Antibody Fv variants against Nonomuraea IscA

The target was the Fe-S cluster assembly iron-binding protein IscA from Nonomuraea: MLTLTADAVAAIRDLTTQPETPPDTGLRIAASSTNGSGSSLELSVSGGPHPDDLILEPEGVRVYLEPAAASFLNDKTLDAEIEDDRPSFRIIPQT

The starting Fv, numbered sequentially along each chain, was: VH: QVQLQESGPGLVKPSETLSLTCTVSGFSVSKPDLHWVRQAPGKGLEWLGVITYKGNTYYNTPFTSRLTISVDTSKNQFSLKLSSVTAADTAVYYCARTTLKALDHWGQGTLVTVSS VL: EIVLTQSPDFQSVTPKEKVTITCRASQSIRFALHWYQQKPDQSPKLLIKHASVLMSGIPSRFSGSGSGTDFTLTINSLEAEDAATYYCQQSYGNLETFGQGTKLEIK

Structure prediction before any mutation:
């Protein structure tokens, strides 16, 4: 199962805790169509899940995984780094 | 290495304008949101306002007619002007910046006394 | 205006005891709640961001919980150095606010 670092939780809470956003707003992770091997991931803020998304609620935040991404992420950790007050997410192996 | 330092007059006369400068190092004033917070002697923290990295300003309601926050990117500074001061404006003034909306870096604070 | 009400205003505490401070928001602020510690003659220090995320370098005896309107700061085993005033702060809207503060003293 995908796990999140403390920095990733804070970053997602910042991105999704806005007065004007829908209450089901979360981080969505999908496989990129730019690589036929499926090694690329695309992260976005989404107001809700797409059809067939896996829904996770780590630490009370919503994370939506496209099925292809979910298989890849099962042994991964989502981390975030903050540069110029903007989060940059990255995927790292679980330890 | 991130540092903020307030500077300005420690004494201001009633009805005049309080003017403070925050000089920063370890980051550019153009990148984060920049805040001013004050604390009257023996009292709690009072949020004054913010200038966002996009240049929008938001001021706490009691101060909307008196407060101006501005940025000088060439000097890597941002400033506070509070007009028409009274003794009630006597406080320690802090500048601060956020990371993801949390005030994680603060100046050491400067006491400003409003007295005739 | 989003009002943050802390409880208690003041507490005298024996070392090693568990301390709980609450912050209640006048409307839902979801997770946009942060906790600060201020010792006499010092600047505030961020302890916990986004309700429960402990800042690097802060002792693990500090923890935060809650969402929406009800938030809690917990010190599981109070140390003498934890004597300070604690503030919650919300960043949900464009106009931010602090709670009135909770002063902790050592018995």
């Amino acid at each position: 199962m995908l796990t999140l670092t403390a920095d990733a939780v804070a970053a997602i809470r910042d991105l999704t805790t806005q007065p004007e956003t829908p209450p089901d707003t979360g981080l969505r992770i999908a496989a990129s169509s730019t690589n036929g091997s499926g090694s690329s991931l695309e992260l976005s803020v989404s107001g809700g899940p797409h059809p067939d998304d896996l829904i996770l609620e780590p630490e009370g935040v919503r994370v939506y995984l496209e099925p292809a991404a979910a298989s890849f992420l099962n042994d991964k950790t989502l981390d975030a780094e903050i540069e110029d007050d903007r989060p940059s997410f990255r995927i790292i192996p679980q330890t | 290495q991130v540092q903020l330092q307030e500077s300005g007059p420690g004494l201001v006369k009633p009805s005049e304008t309080l003017s403070l400068t925050c000089t920063v190092s370890g980051f550019s004033v153009s990148k984060p949101d920049l805040h001013w917070v004050r604390q009257a002697p023996g009292k709690g923290l009072e949020w004054l306002g913010v200038i966002t990295y996009k240049g929008n300003t938001y001021y706490n309601t009691p101060f909307t007619s008196r407060l101006t926050i501005s940025v000088d990117t060439s000097k890597n500074q941002f400033s506070l002007k509070l007009s028409s001061v009274t003794a009630a404006d006597t406080a320690v003034y802090y500048c601060a910046r956020t990371t993801l909306k949390a005030l994680d870096h603060w100046g050491q604070g400067t006491l400003v006394t409003v007295s005739s | 205006e989003i009002v943050l009400t802390q409880s208690p205003d003041f507490q005298s505490v024996t070392p090693k005891e568990k301390v709980t401070i609450t912050c209640r928001a006048s409307q839902s602020i979801r997770f946009a709640l942060h906790w600060y510690q201020q010792k006499p003659d010092q600047s505030p220090k961020l302890l916990i961001k986004h309700a429960s995320v402990l800042m690097s370098g802060i002792p693990s005896r500090f923890s935060g919980s809650g969402s929406g309107t009800d938030f809690t700061l917990t010190i599981n085993s109070l140390e003498a150095e934890d004597a300070a005033t604690y503030y919650c702060q919300q960043s949900y809207g464009n106009l931010e606010t602090f709670g009135q503060g909770t002063k902790l003293e050592i018995k």

All structures and changes in binding described here were predicted by computation, and none was measured.

The variant bearing VH Thr99 to Pro was predicted to stick to the target far worse than the starting design, which served as the first baseline. Thr99, in CDR-H3, had rested against target Ile82. With proline there, the Fv could not be placed reliably on the target, so there were no new contacts to compare. Proline restricts the backbone and lacks an amide hydrogen, and it may have distorted the loop that presented VH Leu100 and Lys101 to the target. The mutation was dropped.

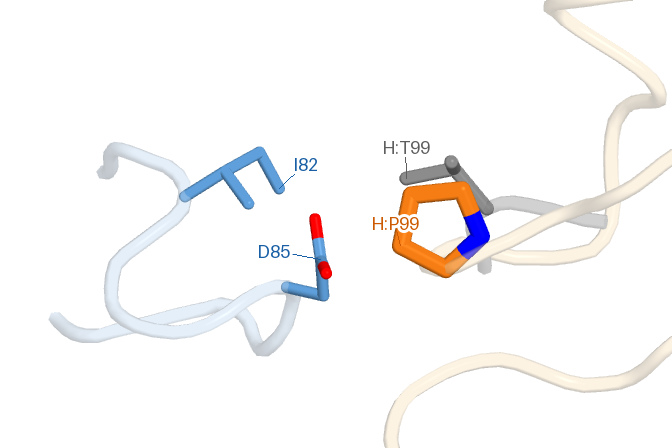
VH Thr99 to Pro, with the old side chain in gray, the new one in orange, and target Ile82 and Asp85 in blue. In every panel, a dashed line is a polar contact in that particular model; the description keeps to bonds found in a majority of the models.

VH Tyr53 to Lys probably made a better binder, according to the prediction. The tyrosine, in CDR-H2, had made no consistent contact with the target, whereas the lysine formed a salt bridge with target Asp85 and a hydrogen bond to its backbone. A long, positively charged side chain plausibly suited this acidic loop, especially as VH Asp33 already put a negative charge close to target Asp85. This variant became the baseline.

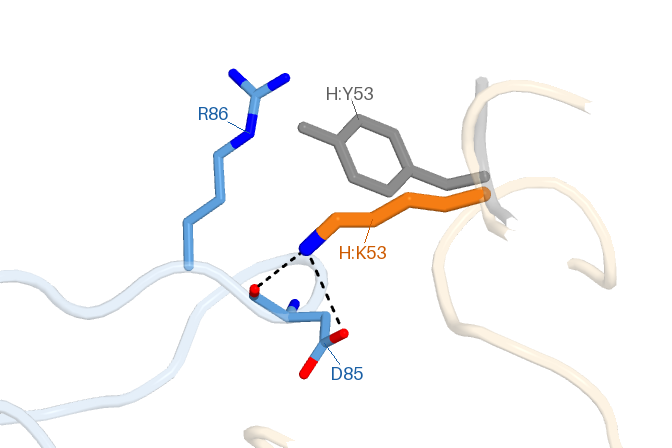
VH Tyr53 to Lys, shown with target Asp85 and Arg86.

For VH Pro32 to Tyr, the computed effect on binding was favorable. Pro32, in CDR-H1, had only grazed target Asp85, while the tyrosine lay against both Asp84 and Asp85. Elsewhere, VH Thr99 eased away from target Ile82. The broad aromatic side chain seems to have covered enough of the acidic loop to outweigh that loss, although freeing the backbone from proline may also have helped. Tyr32 joined Lys53 in the baseline.

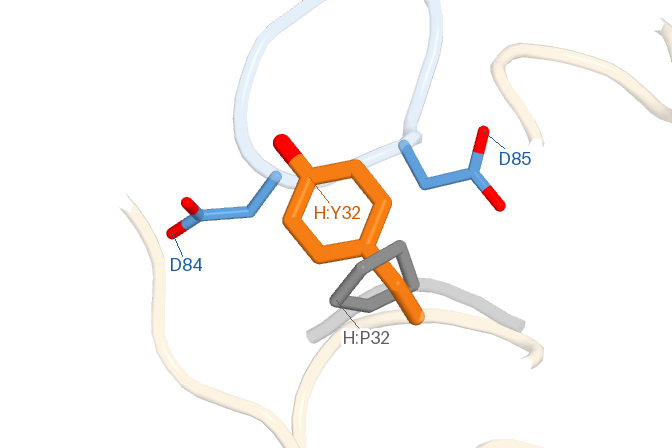
VH Pro32 to Tyr, shown with target Asp84 and Asp85.

The variant VL Val53 to Tyr, modelled against the target, showed a large loss in affinity. Val53, in CDR-L2, had sat against Ala6, Val9 and Ala10 on a target helix. The tyrosine kept the alanine contacts and added a hydrogen bond to target Asp7, but no longer met Val9. VL His50 also lost its contact with target Ala10, while VH Thr99 returned to target Ile82. The ring was probably too bulky for a close fit against the helix, and the new hydrogen bond did not appear to compensate. The baseline kept its valine.

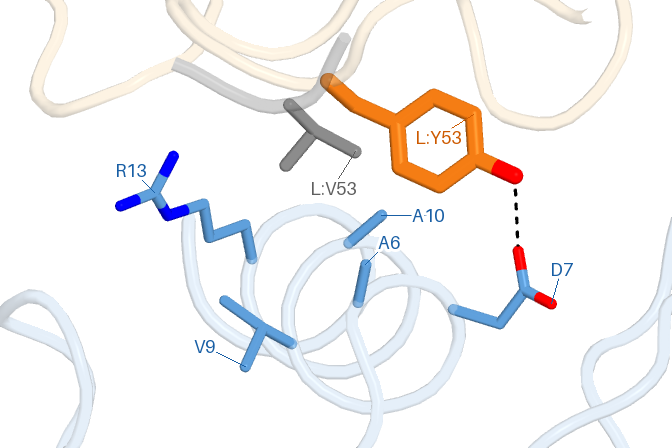
VL Val53 to Tyr, shown with target Ala6, Asp7, Val9, Ala10 and Arg13.

With VL Val53 to Ile, the Fv was predicted to be a hit comparable to the baseline. Isoleucine touched target Val9 and Ala10 as valine had, but gave up Ala6, and VH Thr99 settled against target Ile82. Both side chains are aliphatic and branched near the backbone, so the helix presumably met much the same surface with either. The mutation was not carried forward.

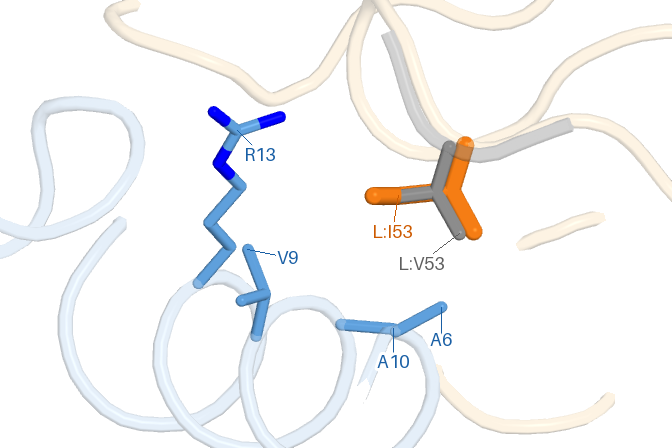
VL Val53 to Ile, shown with target Ala6, Val9, Ala10 and Arg13.

The complex formed by the target and the variant bearing VL Tyr92 to Phe was expected to be about as tight as that of the baseline. In CDR-L3, either ring lay along target Thr17, Gln18 and Pro19. Phenylalanine differs from tyrosine only in lacking the hydroxyl, which suggested that the ring supplied the contact with this loop and the hydroxyl added little. Tyr92 stayed.

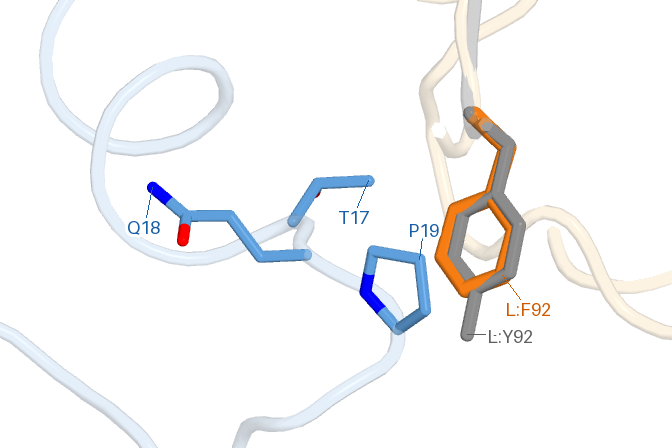
VL Tyr92 to Phe, shown with target Thr17, Gln18 and Pro19.

The Fv bearing VH Tyr32 to Asp was predicted to hold the target much more weakly than the baseline. Tyr32 had covered target Asp84 and Asp85, and with aspartate in its place no dependable arrangement of the complex emerged. The likely reason was that the mutation both removed the ring and brought a negative charge toward an acidic loop, right beside VH Asp33. This variant could not separate those effects, and it was discarded.

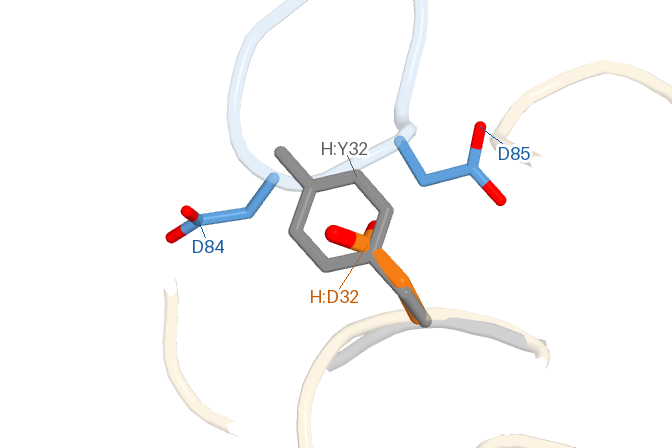
VH Tyr32 to Asp, with the variant superimposed on the earlier design's pose beside target Asp84 and Asp85.

VH Thr99 to Val was probably a neutral change, as modelled. In the baseline, this CDR-H3 threonine only brushed target Ile82 and Asp85, and valine did the same. Around it, VH Thr98 gained a hydrogen bond to target Asp85, VH Leu100 reached target Ala10, and VH Asp33 no longer sat close to the like charge of target Asp85. These shifts looked helpful but brought no clear predicted benefit. Valine has nearly the shape of threonine and may have preserved the loop in a way proline could not. The baseline retained Thr99.

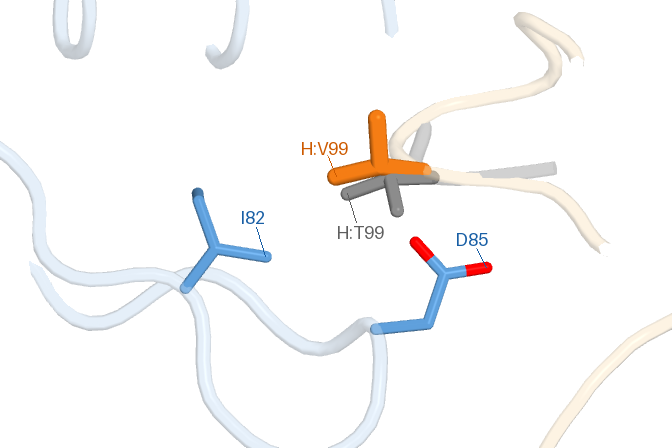
VH Thr99 to Val, shown with target Ile82 and Asp85.

For VL Phe31 to Gln, the predicted effect on binding was strongly unfavorable. Phe31, in CDR-L1, had leaned on target Arg13. Glutamine still touched that arginine, but VL Tyr92 lost its contact with target Thr17. An aromatic face can interact well with the flat, charged end of arginine, and a rigid ring may also have steadied the neighboring CDR-L3. A flexible amide would probably do both less well, though the contact changes alone were small for so large a loss. Phe31 was kept.

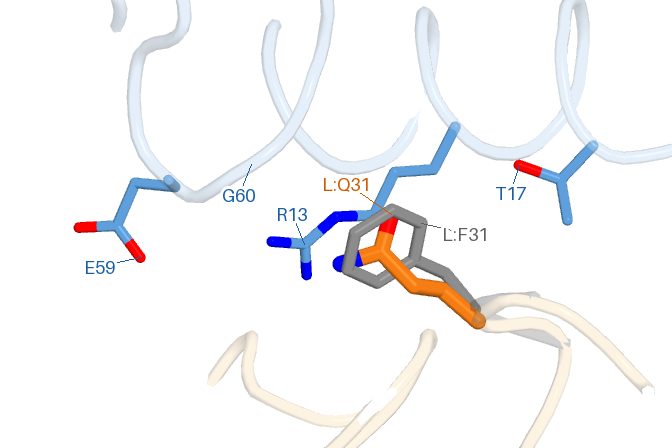
VL Phe31 to Gln, shown with target Arg13, Thr17, Glu59 and Gly60.

The variant VL Ala32 to Gly showed essentially no change in computed affinity. This CDR-L1 position made only glancing contact with target Thr17, both before and after the mutation. The alanine methyl group apparently contributed little to the interface, and removing it opened no new contact. The baseline was left as it was.

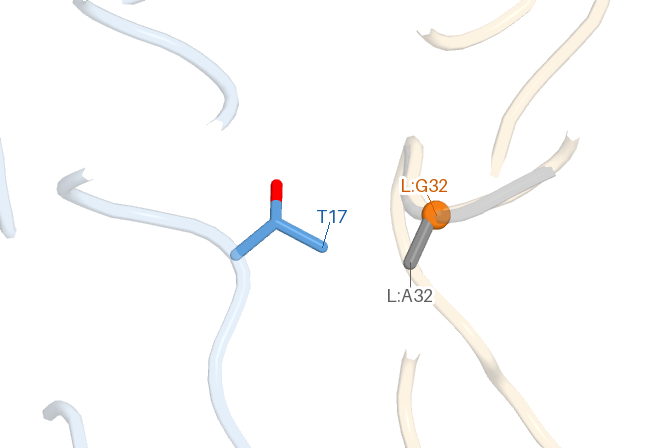
VL Ala32 to Gly, shown with target Thr17.

With VL Val53 to Trp, the Fv was a far weaker predicted hit than the baseline. Valine had met target Ala6, Val9 and Ala10, but the variant docked differently, with the tryptophan against target Asp14, Ile82, Asp85, Arg86 and Pro87 and hydrogen bonded to the Asp85 backbone. These contacts came in place of the old ones and did not signal a better fit. As with tyrosine, a large ring was probably hard to accommodate against the helix. The mutation was set aside.

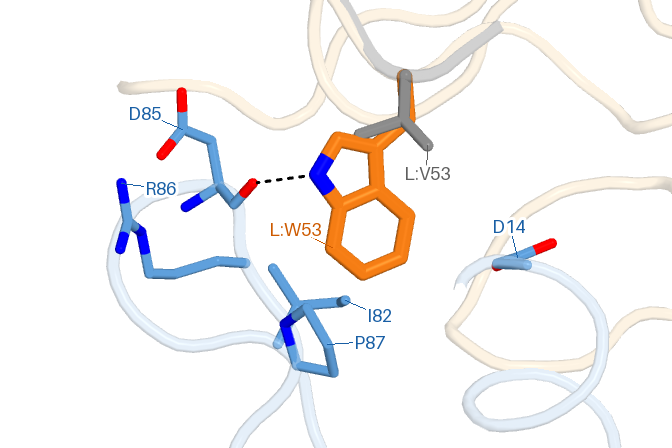
VL Val53 to Trp, with the old binder superimposed on the new pose beside target Asp14, Ile82, Asp85, Arg86 and Pro87.

The modelled complex with VH Leu100 to Phe was likely much looser than that of the baseline. Leu100, in CDR-H3, had nestled among target Ala11, Asp14 and Ile82, with a backbone hydrogen bond to Asp85. Phenylalanine kept all of these and extended to target Arg86 and Pro87, and VH Thr99 closed in on target Ile82. However, the salt bridge between VH Lys101 and target Asp14 was lost. The larger ring may have shifted the loop enough to break a charge pair worth more than the added surface. Leu100 remained in the baseline.

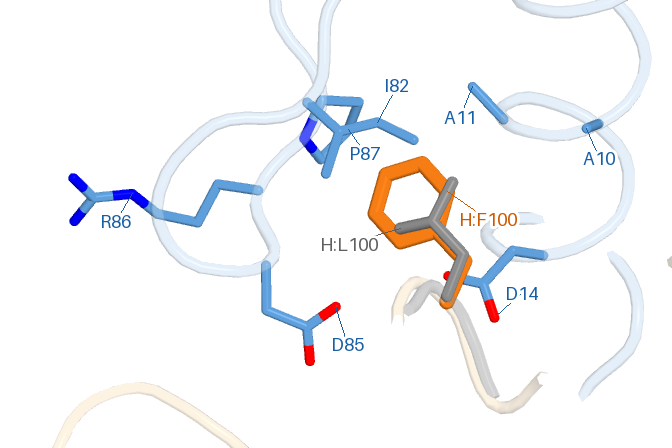
VH Leu100 to Phe, shown with target Ala10, Ala11, Asp14, Ile82, Asp85, Arg86 and Pro87.

The variant bearing VL Glu96 to Tyr was predicted to stick to the target better than the baseline. Neither residue at this CDR-L3 position made a lasting contact with the target. The differences appeared in VH, where Lys53 now pressed against target Asp85 and Lys101 gained a hydrogen bond to the backbone of target Asp14. The effect was therefore probably indirect. Tyrosine may have supported the VH loops, or removing a negative charge may have favored the approach to an acidic surface, but the contacts did not settle which. The mutation was adopted into the baseline.

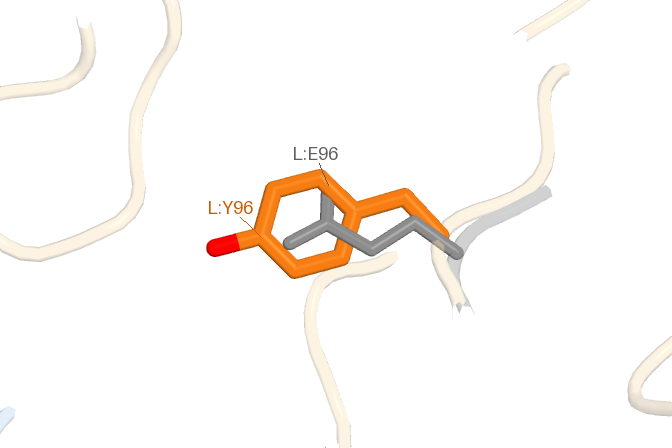
VL Glu96 to Tyr, with no target residue near enough to be drawn.

VH Lys101 to Arg was probably neutral for predicted binding. In CDR-H3, arginine kept both the salt bridge with target Asp14 and the hydrogen bond to its backbone, and it also reached target Gln18. A positive charge on a long side chain seemed to be what mattered, with the extra contact adding little. Lys101 was retained.

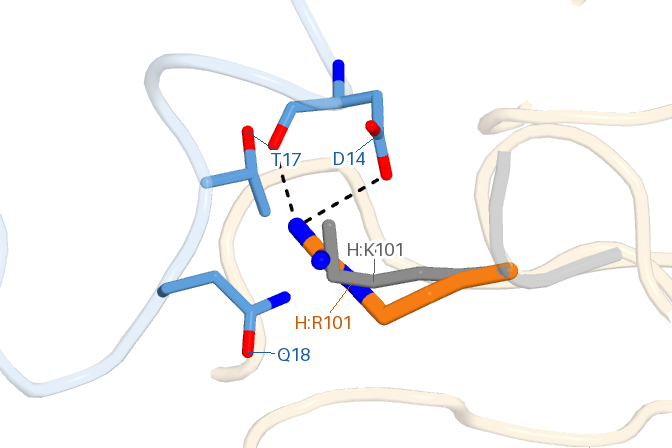
VH Lys101 to Arg, shown with target Asp14, Thr17 and Gln18.

For VL Val53 to Ile, this time on the baseline containing VL Tyr96, the computed effect on binding was negligible. Here valine had touched target Ala6 and Ala10, and isoleucine touched Val9 and Ala10. Trading one small hydrophobic contact on the helix for another appeared to be an even exchange, in line with the earlier isoleucine variant. Val53 stayed.

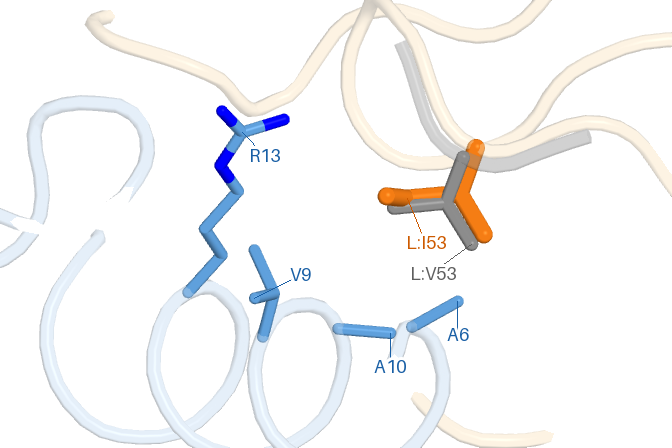
VL Val53 to Ile, shown beside target Ala6, Val9, Ala10 and Arg13.

The best design overall combined VH Tyr53 to Lys, VH Pro32 to Tyr and VL Glu96 to Tyr, and was predicted to bind far better than the starting Fv. Its sequence was: VH: QVQLQESGPGLVKPSETLSLTCTVSGFSVSKYDLHWVRQAPGKGLEWLGVITKKGNTYYNTPFTSRLTISVDTSKNQFSLKLSSVTAADTAVYYCARTTLKALDHWGQGTLVTVSS VL: EIVLTQSPDFQSVTPKEKVTITCRASQSIRFALHWYQQKPDQSPKLLIKHASVLMSGIPSRFSGSGSGTDFTLTINSLEAEDAATYYCQQSYGNLYTFGQGTKLEIK

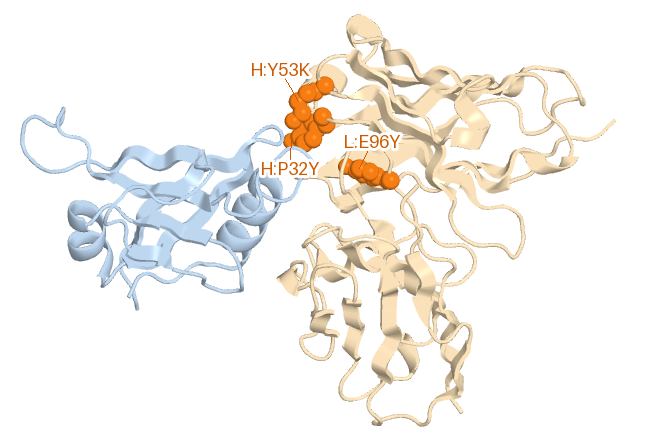
The whole final complex, with the target in pale blue, the binder in pale orange, and the side chains that differ from the start as orange spheres.

Taken together, the predictions favored a binder that met the target's acidic Asp84 and Asp85 loop with positive charge and an aromatic surface, supplied here by VH Lys31, Lys53 and Tyr32. In CDR-H3 they favored leucine at VH 100, set among target Ala11, Asp14 and Ile82, and either lysine or arginine at VH 101 to pair with target Asp14. Along the target helix they preferred an aromatic ring at VL 31 against Arg13 and a compact aliphatic residue, valine or isoleucine, at VL 53. Tyrosine or phenylalanine served at VL 92 against target Thr17 to Pro19, and tyrosine was preferred to glutamate at VL 96, outside the direct contacts. VL Arg30, His50 and Ser52 also formed part of the interface but, like VH Lys31, were never varied.

The mutations to avoid, as modelled, were proline at VH 99, aspartate at VH 32, glutamine at VL 31, and large rings at VL 53 or VH 100. Added bulk was favored at VH 32, where the original residue had hardly reached the target, and disfavored where a smaller aliphatic side chain already fitted, even when the larger one made new contacts.